# A minibinder against a Methanothermobacter glycerophosphodiester phosphodiesterase

The starting design is a 93-residue minibinder with three helices and two strands. Its strands pair with strands of the target, a glycerophosphodiester phosphodiesterase from an unclassified Methanothermobacter, while its helices add side-chain contacts. All structures and outcomes here are computed, and none has been confirmed by experiment.

Target sequence: MLITSFYHGSLKKIKTLNENIETGAIFSCQPIKPEKLALDARADAIFPKHKFVNQKMIEKVHEHKIKIYPWTIDNPKTAKKLIKLGADGIVTNKLIGPKLHY

Starting design: MSKDMKELFKLAEENVESRQKMFKELKKDADDPEALEDELFILFGAGFVHEPKGVKVFMPLPEDVEKYKNNKYAKKMLKLSEKMLKLFIKLSQ

The two are predicted to dock like this:
Amino acid sequence: MLITSFYHGSLKKIKTLNENIETGAIFSCQPIKPEKLALDARADAIFPKHKFVNQKMIEKVHEHKIKIYPWTIDNPKTAKKLIKLGADGIVTNKLIGPKLHY
Amino acid sequence: MSKDMKELFKLAEENVESRQKMFKELKKDADDPEALEDELFILFGAGFVHEPKGVKVFMPLPEDVEKYKNNKYAKKMLKLSEKMLKLFIKLSQ
């Protein structure tokens, strides 16, 4: 389970209280340094709006063992493309069974 | 499926219903209804991250939804999220 927020400072505070809580930084922009955004928040993952995601963003966060979960994707072709590009998972409005079939 | 897992899915269904009602209420004043629907999803209730191997749950912080604190559907979804979080923690032990 992840605790997610647009308020990245609050994620950092949670980590000072309990390092074992998994956190995700939500944003709807294209940061210059997405890995620094996540590291400054001490986040385990980023939750970018999917239209801002590119290969460079994925590569940069993965270099620091940070996961990426684009939102909100209901189009299977878009979901498949992002998984092939290296996204660790997909956030969707549709509750699709326990497995991601792509 | 365990009794606790069935309850978690039941609470998730109630959350989806409340989110849809909130969206119907707010969309009449929205410049971009699709963006509003996406925002309400990422802000309210337990969400699911779909990975190749399975599903993770994510939940936003209360301060992410502060601007909706007086909306009756948002209040209901926050109560549902609290119950779902407690149940998820129990299932993770």

Below, target residues are labelled as such, and all others belong to the binder. In strand 1, His50 makes a backbone hydrogen bond with target Ile90. In strand 2, Val57 and Met59 pair along target Leu2 to Thr4, and the following loop reaches target Ser5 and Tyr7. Helix 2 covers target Phe6 and Trp71, helix 1 meets target Leu95, and helix 3 touches target Met1. Each variant is made from the working design, the best one so far, and compared with it.

## The paired strands and their flanks

Our model estimates that His50 to Tyr with Met59 to Val boosts binding. Both positions keep their backbone pairing. Tyr50 stays against target Thr92 and trades target Leu95 for Ile96 and Leu100, while Val59 takes over target Met1 from Val57. A larger ring may suit this nonpolar patch, and valine favors strands, but their contributions cannot be separated. Both mutations enter the working design.

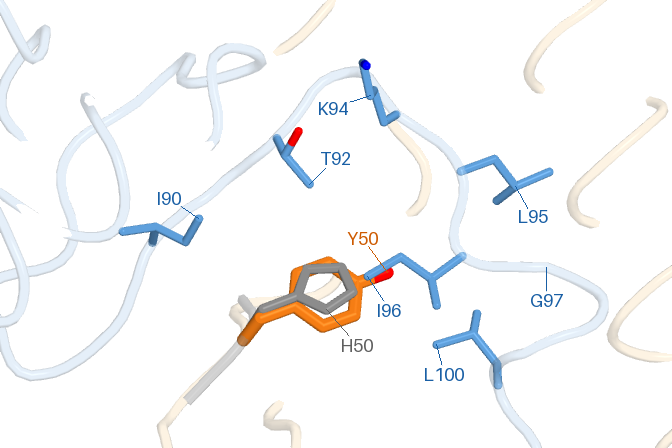
His50 to Tyr near target Ile90, Thr92, Ile96 and Leu100, with the old side chain gray, the new one orange and target residues blue. Only one of the repeated predictions is pictured each time, with dashes for its possible hydrogen bonds; the text follows the consensus of the predictions, so the two can differ.

With Leu8 to Pro, Leu43 to Ile and Glu51 to Asp, the predicted association seems to deteriorate sharply, and the binder cannot be placed reliably. In the working design, Leu43 rests on target Phe6 and Glu51 hydrogen-bonds to target Tyr69, which a shorter aspartate might not reach. Leu8 has no lasting contact, but proline could disrupt helix 1.

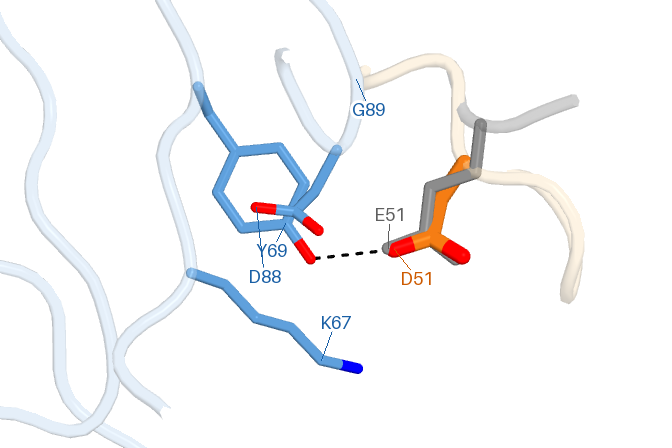
Glu51 to Asp beside target Lys67, Tyr69 and Asp88.

The binder bearing Val16 to Trp and Phe48 to Leu is predicted to stick less well than the working design. Trp16 reaches target Asn93 and Leu48 meets target Leu95, where their predecessors make little contact. However, Phe41 loses target Thr72 and Asn93, and Tyr50 loses target Leu100. The bulky tryptophan may be displacing Phe41.

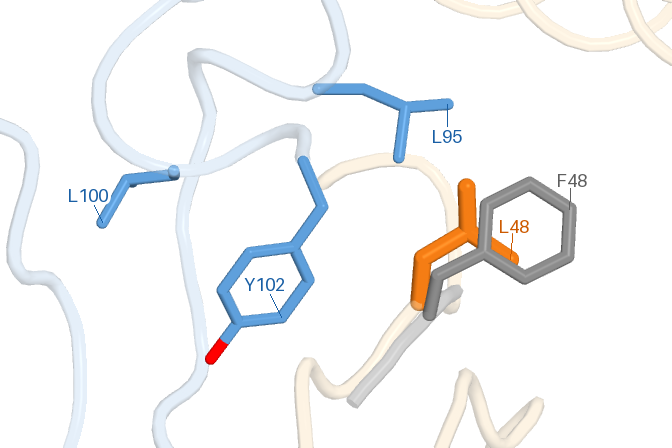
Phe48 to Leu near target Leu95, Leu100 and Tyr102.

The variant with Glu13 to Asp, Arg19 to His and Asp38 to Ser loses much of its predicted affinity. Positions 13 and 19 at most graze the target, before and after. Ser38 stays on target Trp71 but cannot keep aspartate's salt bridge to target Lys49, a plausible part of the cost. Tyr50 also loses target Ile96.

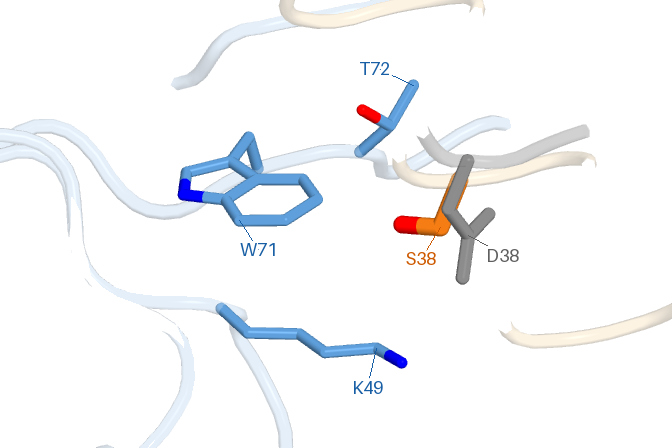
Asp38 to Ser beside target Lys49, Trp71 and Thr72.

Our model estimates that Phe48 to Glu with Val49 to Trp greatly diminishes binding, leaving no trustworthy bound arrangement. Val49 fits against target Phe47, Tyr69 and Gly89, where tryptophan is probably too large. Phe48 only brushes target Ile90 and Val91, but a charge may be unwelcome in those nonpolar surroundings.

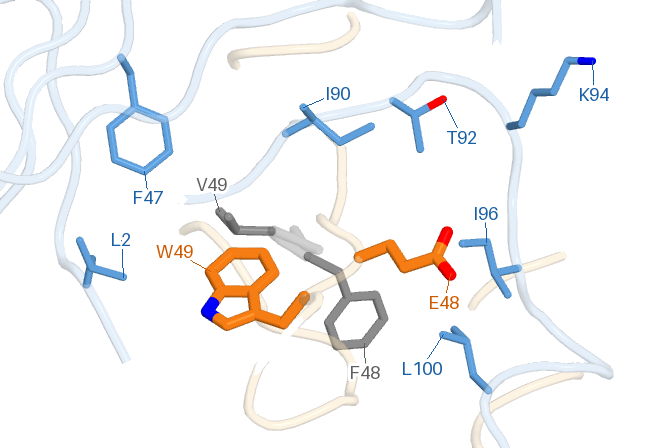
Val49 to Trp and Phe48 to Glu, laid onto the earlier design's pose near target Leu2, Phe47 and Ile90.

With Lys56 to Pro and Leu85 to Glu, the modelled association seems to weaken severely, and the binder's position becomes uncertain. Lys56 normally forms a salt bridge with target Glu22 and a hydrogen bond with target Tyr69. Proline can make neither and may distort strand 2, while glutamate replaces a leucine lying against the nonpolar target Met1.

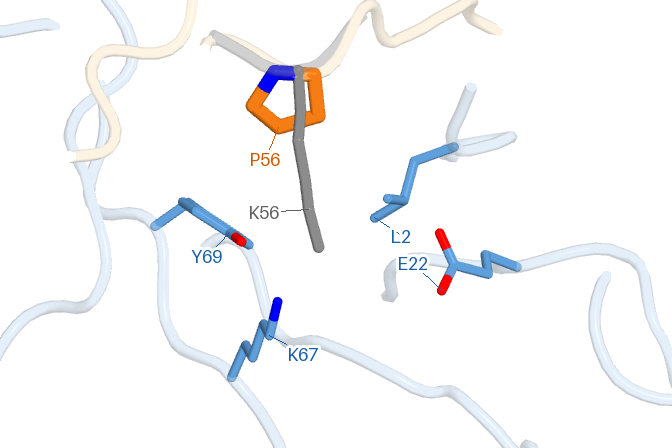
Lys56 to Pro among target Leu2, Glu22, Lys67 and Tyr69.

The binder bearing Phe9 to Trp, Glu13 to Arg and Phe58 to Tyr is expected to stick about as well as the working design. Tyr58 keeps phenylalanine's contacts with target Thr4, Phe47 and Val91, suggesting room for a hydroxyl. Trp9 and Arg13 both gain target Leu95 without net benefit, and the mutations are not kept.

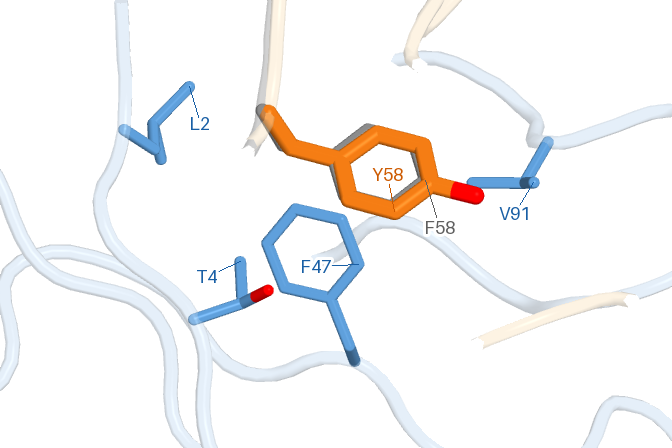
Phe58 to Tyr among target Leu2, Thr4, Phe47 and Val91.

## Helix 2 and the target's N-terminal segment

The variant with Leu43 to Thr and Leu85 to Ala suffers a large loss of predicted affinity. Thr43 only skims target Phe6, and Ala85 no longer reaches target Met1. Lys56 also loses its hydrogen bond to target Tyr69. Both mutations shrink a hydrophobic side chain, so reduced burial of nonpolar surface is a likely cause.

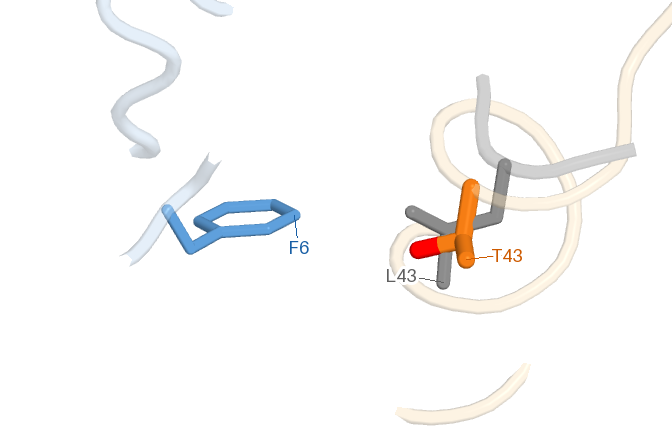
Leu43 to Thr beside target Phe6.

Our model estimates that Phe9 to Met, Val59 to Leu and Leu91 to Ile together diminish binding. Phe9 lies on target Gly97 and Pro98, whereas Met9 merely grazes target Leu95. Leu59 retains valine's contacts, and position 91 stays clear of the target. The visible change thus points to the lost ring, although leucine's weaker preference for strands could contribute.

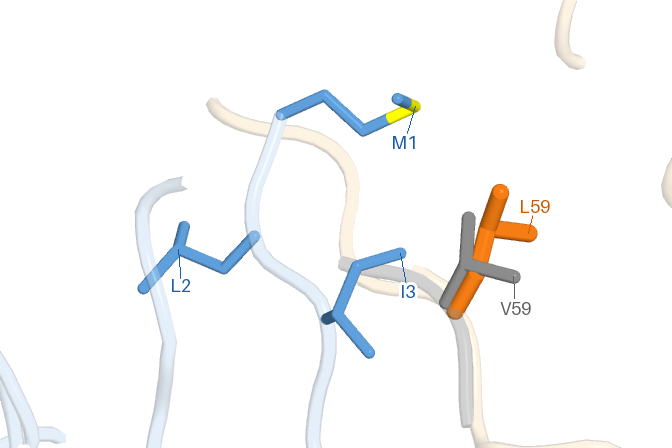
Val59 to Leu alongside target Met1, Leu2 and Ile3.

With Arg19 to Asn and Leu43 to Arg, the computed association seems to deteriorate greatly. Asn19 gives up a marginal contact with target Asn93, and Val59 loses a hydrogen bond to target Thr4. Arg43 still lies against target Phe6, so contact alone appears insufficient; this site may prefer an uncharged side chain.

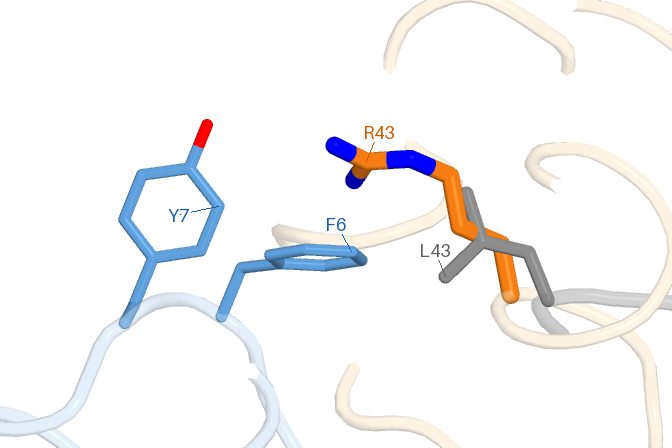
Leu43 to Arg beside target Phe6 and Tyr7.

The binder bearing Phe9 to Tyr and Leu61 to Glu is predicted to hold the target less well than the working design. Tyr9 shifts to target Leu95 and hydrogen-bonds to the backbone of target Gly97. Glu61 keeps its backbone pairing and its contact with target Ile3, but exchanges target Ser5 and Ile14 for Ser10. A carboxylate probably suits those isoleucines less than leucine does.

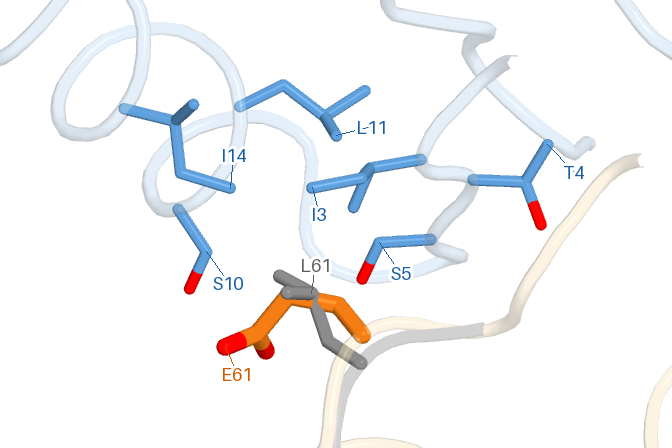
Leu61 to Glu among target Ile3, Ser5, Ser10 and Ile14.

The variant with Leu8 to Tyr, Asp38 to Pro and Phe41 to Leu loses a great deal of modelled affinity. Tyr8, like leucine, has no stable contact. Pro38 forfeits the salt bridge to target Lys49 and most contact with target Trp71, and may bend helix 2. Leu41 keeps target Thr72 but loses target Asn93.

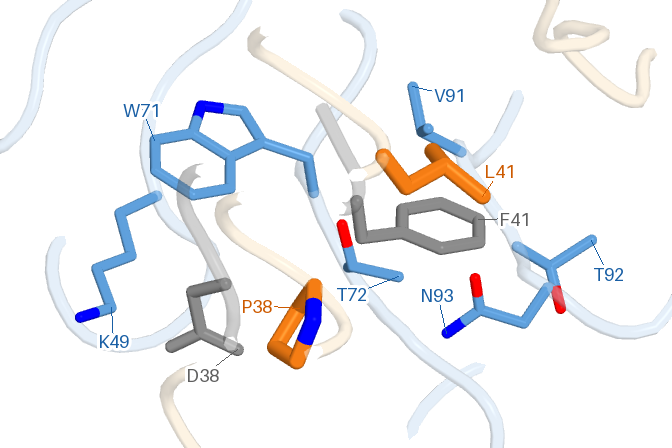
Asp38 to Pro and Phe41 to Leu near target Lys49, Trp71, Thr72 and Asn93.

## Strand 2, its loop and the helices

Our model estimates that Phe58 to Leu, Val59 to Leu and Leu85 to Ile sharply diminish binding. The new leucines add contacts with target Leu2 and Ile3, and Phe88 meets target Met1 as position 85 leaves it. Yet positions 59 and 61 each lose a hydrogen bond to target Thr4, as does Lys56 to target Tyr69. Those losses may outweigh the gains, even with a new backbone bond between Phe48 and target Thr92.

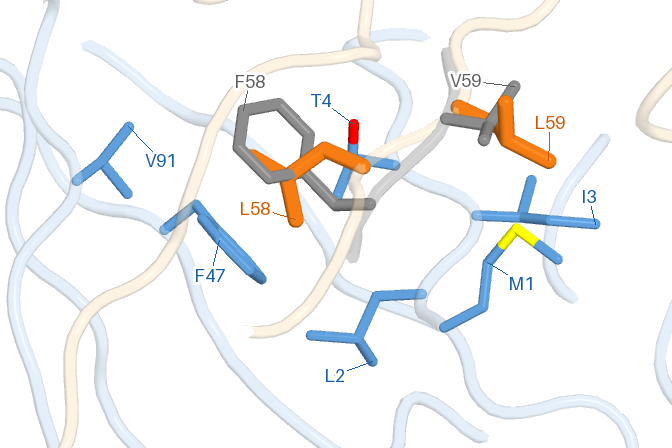
Phe58 to Leu and Val59 to Leu near target Leu2, Ile3, Thr4 and Phe47.

With Phe9 to Val, Phe41 to Lys and Asp64 to Asn, the predicted association seems to fall off steeply, and no dependable complex emerges. The variant removes one ring from target Gly97 and Pro98 and another from target Thr72 and Asn93. It may also disturb the hydrogen bonds from position 64 to target Ser5 and Phe6. Any of these could matter.

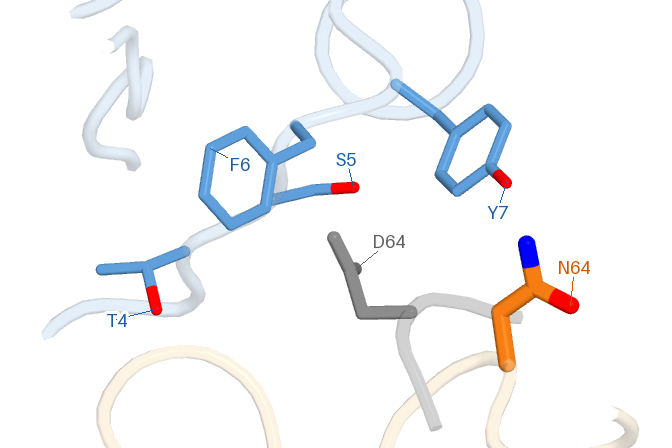
Asp64 to Asn, laid onto the earlier design's pose near target Ser5, Phe6 and Tyr7.

The binder bearing Pro60 to Asn, Phe88 to Met and Ser92 to Ala is predicted to stick far better than the working design. Where proline hardly reaches target Thr4, Asn60 hydrogen-bonds to it through both backbone and side chain. In helix 3, Met88 and Ala92 make new contacts with target Met1 and Ile21, respectively. Phe41 moves from target Thr72 and Asn93 to target Ile26 and Trp71. Added hydrogen bonding and nonpolar packing may both help, and all three mutations join the working design.

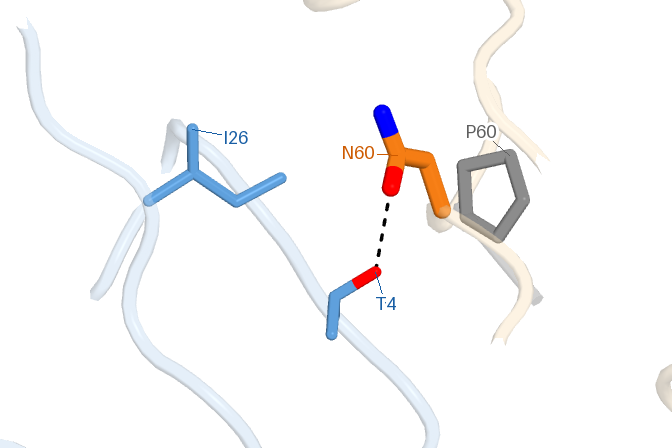
Pro60 to Asn beside target Thr4 and Ile26.

## Charged side chains around the strands

The variant with Lys56 to Glu, Phe58 to Met and Glu63 to Ser loses predicted affinity. Glu56 replaces the salt bridge to target Glu22 with a probable repulsion. Met58 loses target Leu2, and Ser63 gives up hydrogen bonds to target Ser5 and Ser10, so the cost may be shared.

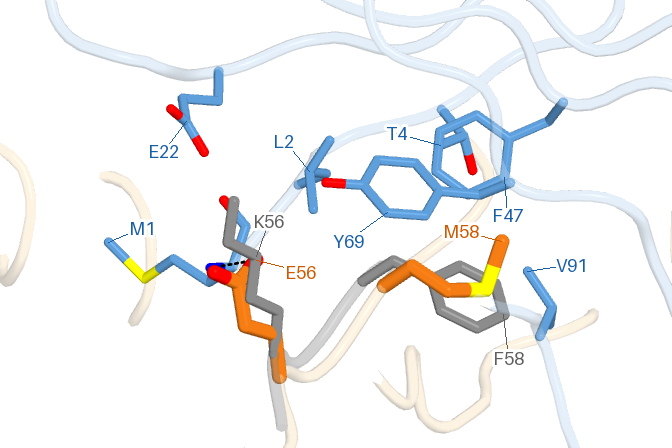
Phe58 to Met and Lys56 to Glu near target Leu2, Glu22, Phe47 and Tyr69.

Our model estimates that Asp38 to Trp with Glu51 to Gln weakens binding. Trp38 stays on target Trp71 and hydrogen-bonds to target Ser28, but sacrifices the salt bridge to target Lys49. Gln51 preserves its hydrogen bond to target Tyr69, while Lys56 loses its own. As with serine and proline at position 38, the missing negative charge is a reasonable suspect.

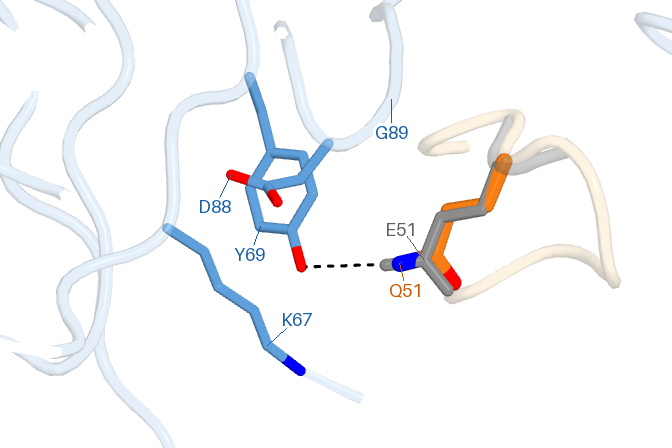
Glu51 to Gln beside target Lys67, Tyr69 and Asp88.

With Phe9 to Thr, Val59 to Phe and Glu63 to Arg, the modelled association seems to worsen greatly. Thr9 loses target Pro98, and Arg63 keeps the hydrogen bond to target Ser10 but loses the one to target Ser5. Phe59 remains paired and meets target Ile3 as Leu85 loses it, which may signal crowding between strand 2 and helix 3.

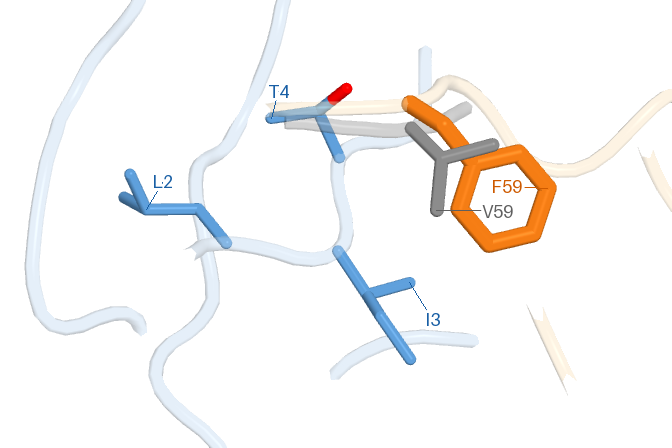
Val59 to Phe alongside target Leu2, Ile3 and Thr4.

## The whole interface

The best design overall carries His50 to Tyr, Met59 to Val, Pro60 to Asn, Phe88 to Met and Ser92 to Ala. It is predicted to bind far better than the start, with a confidently modelled interface.

Final design: MSKDMKELFKLAEENVESRQKMFKELKKDADDPEALEDELFILFGAGFVYEPKGVKVFVNLPEDVEKYKNNKYAKKMLKLSEKMLKLMIKLAQ

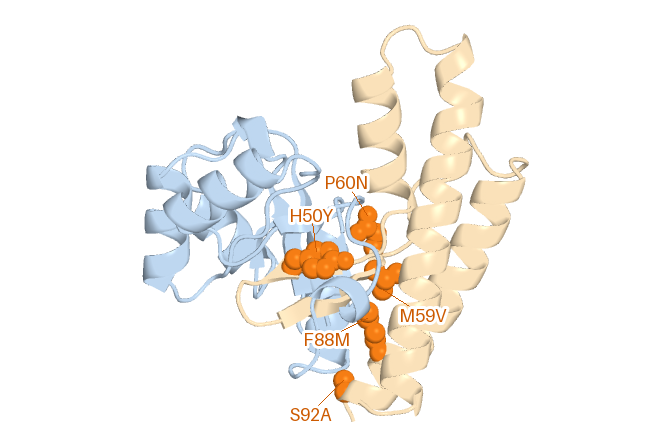
The final complex, with the target pale blue, the binder pale orange and side chains that differ from the start as orange spheres.

Because every variant combines mutations, preferences at single positions remain inferences. The predictions favor two well-paired strands, with Tyr50 bonded to target Ile90 and residues 57 to 61 running along target Leu2 to Thr4. They favor compact valines at 49 and 59, aromatic rings at 50 and 58, a hydrogen-bonding asparagine at 60 and a hydrophobic leucine at 61.

Around this core, they favor large nonpolar rings at 9 and 41, leucine at 43, and nonpolar side chains at 85, 88 and 92. Charges appear most useful where they have partners, as Asp38 has in target Lys49 and Lys56 in target Glu22. They weigh against proline within the helices or strands, extra bulk at 49 or 59, charges on hydrophobic patches, and new packing gained at the expense of strand hydrogen bonds.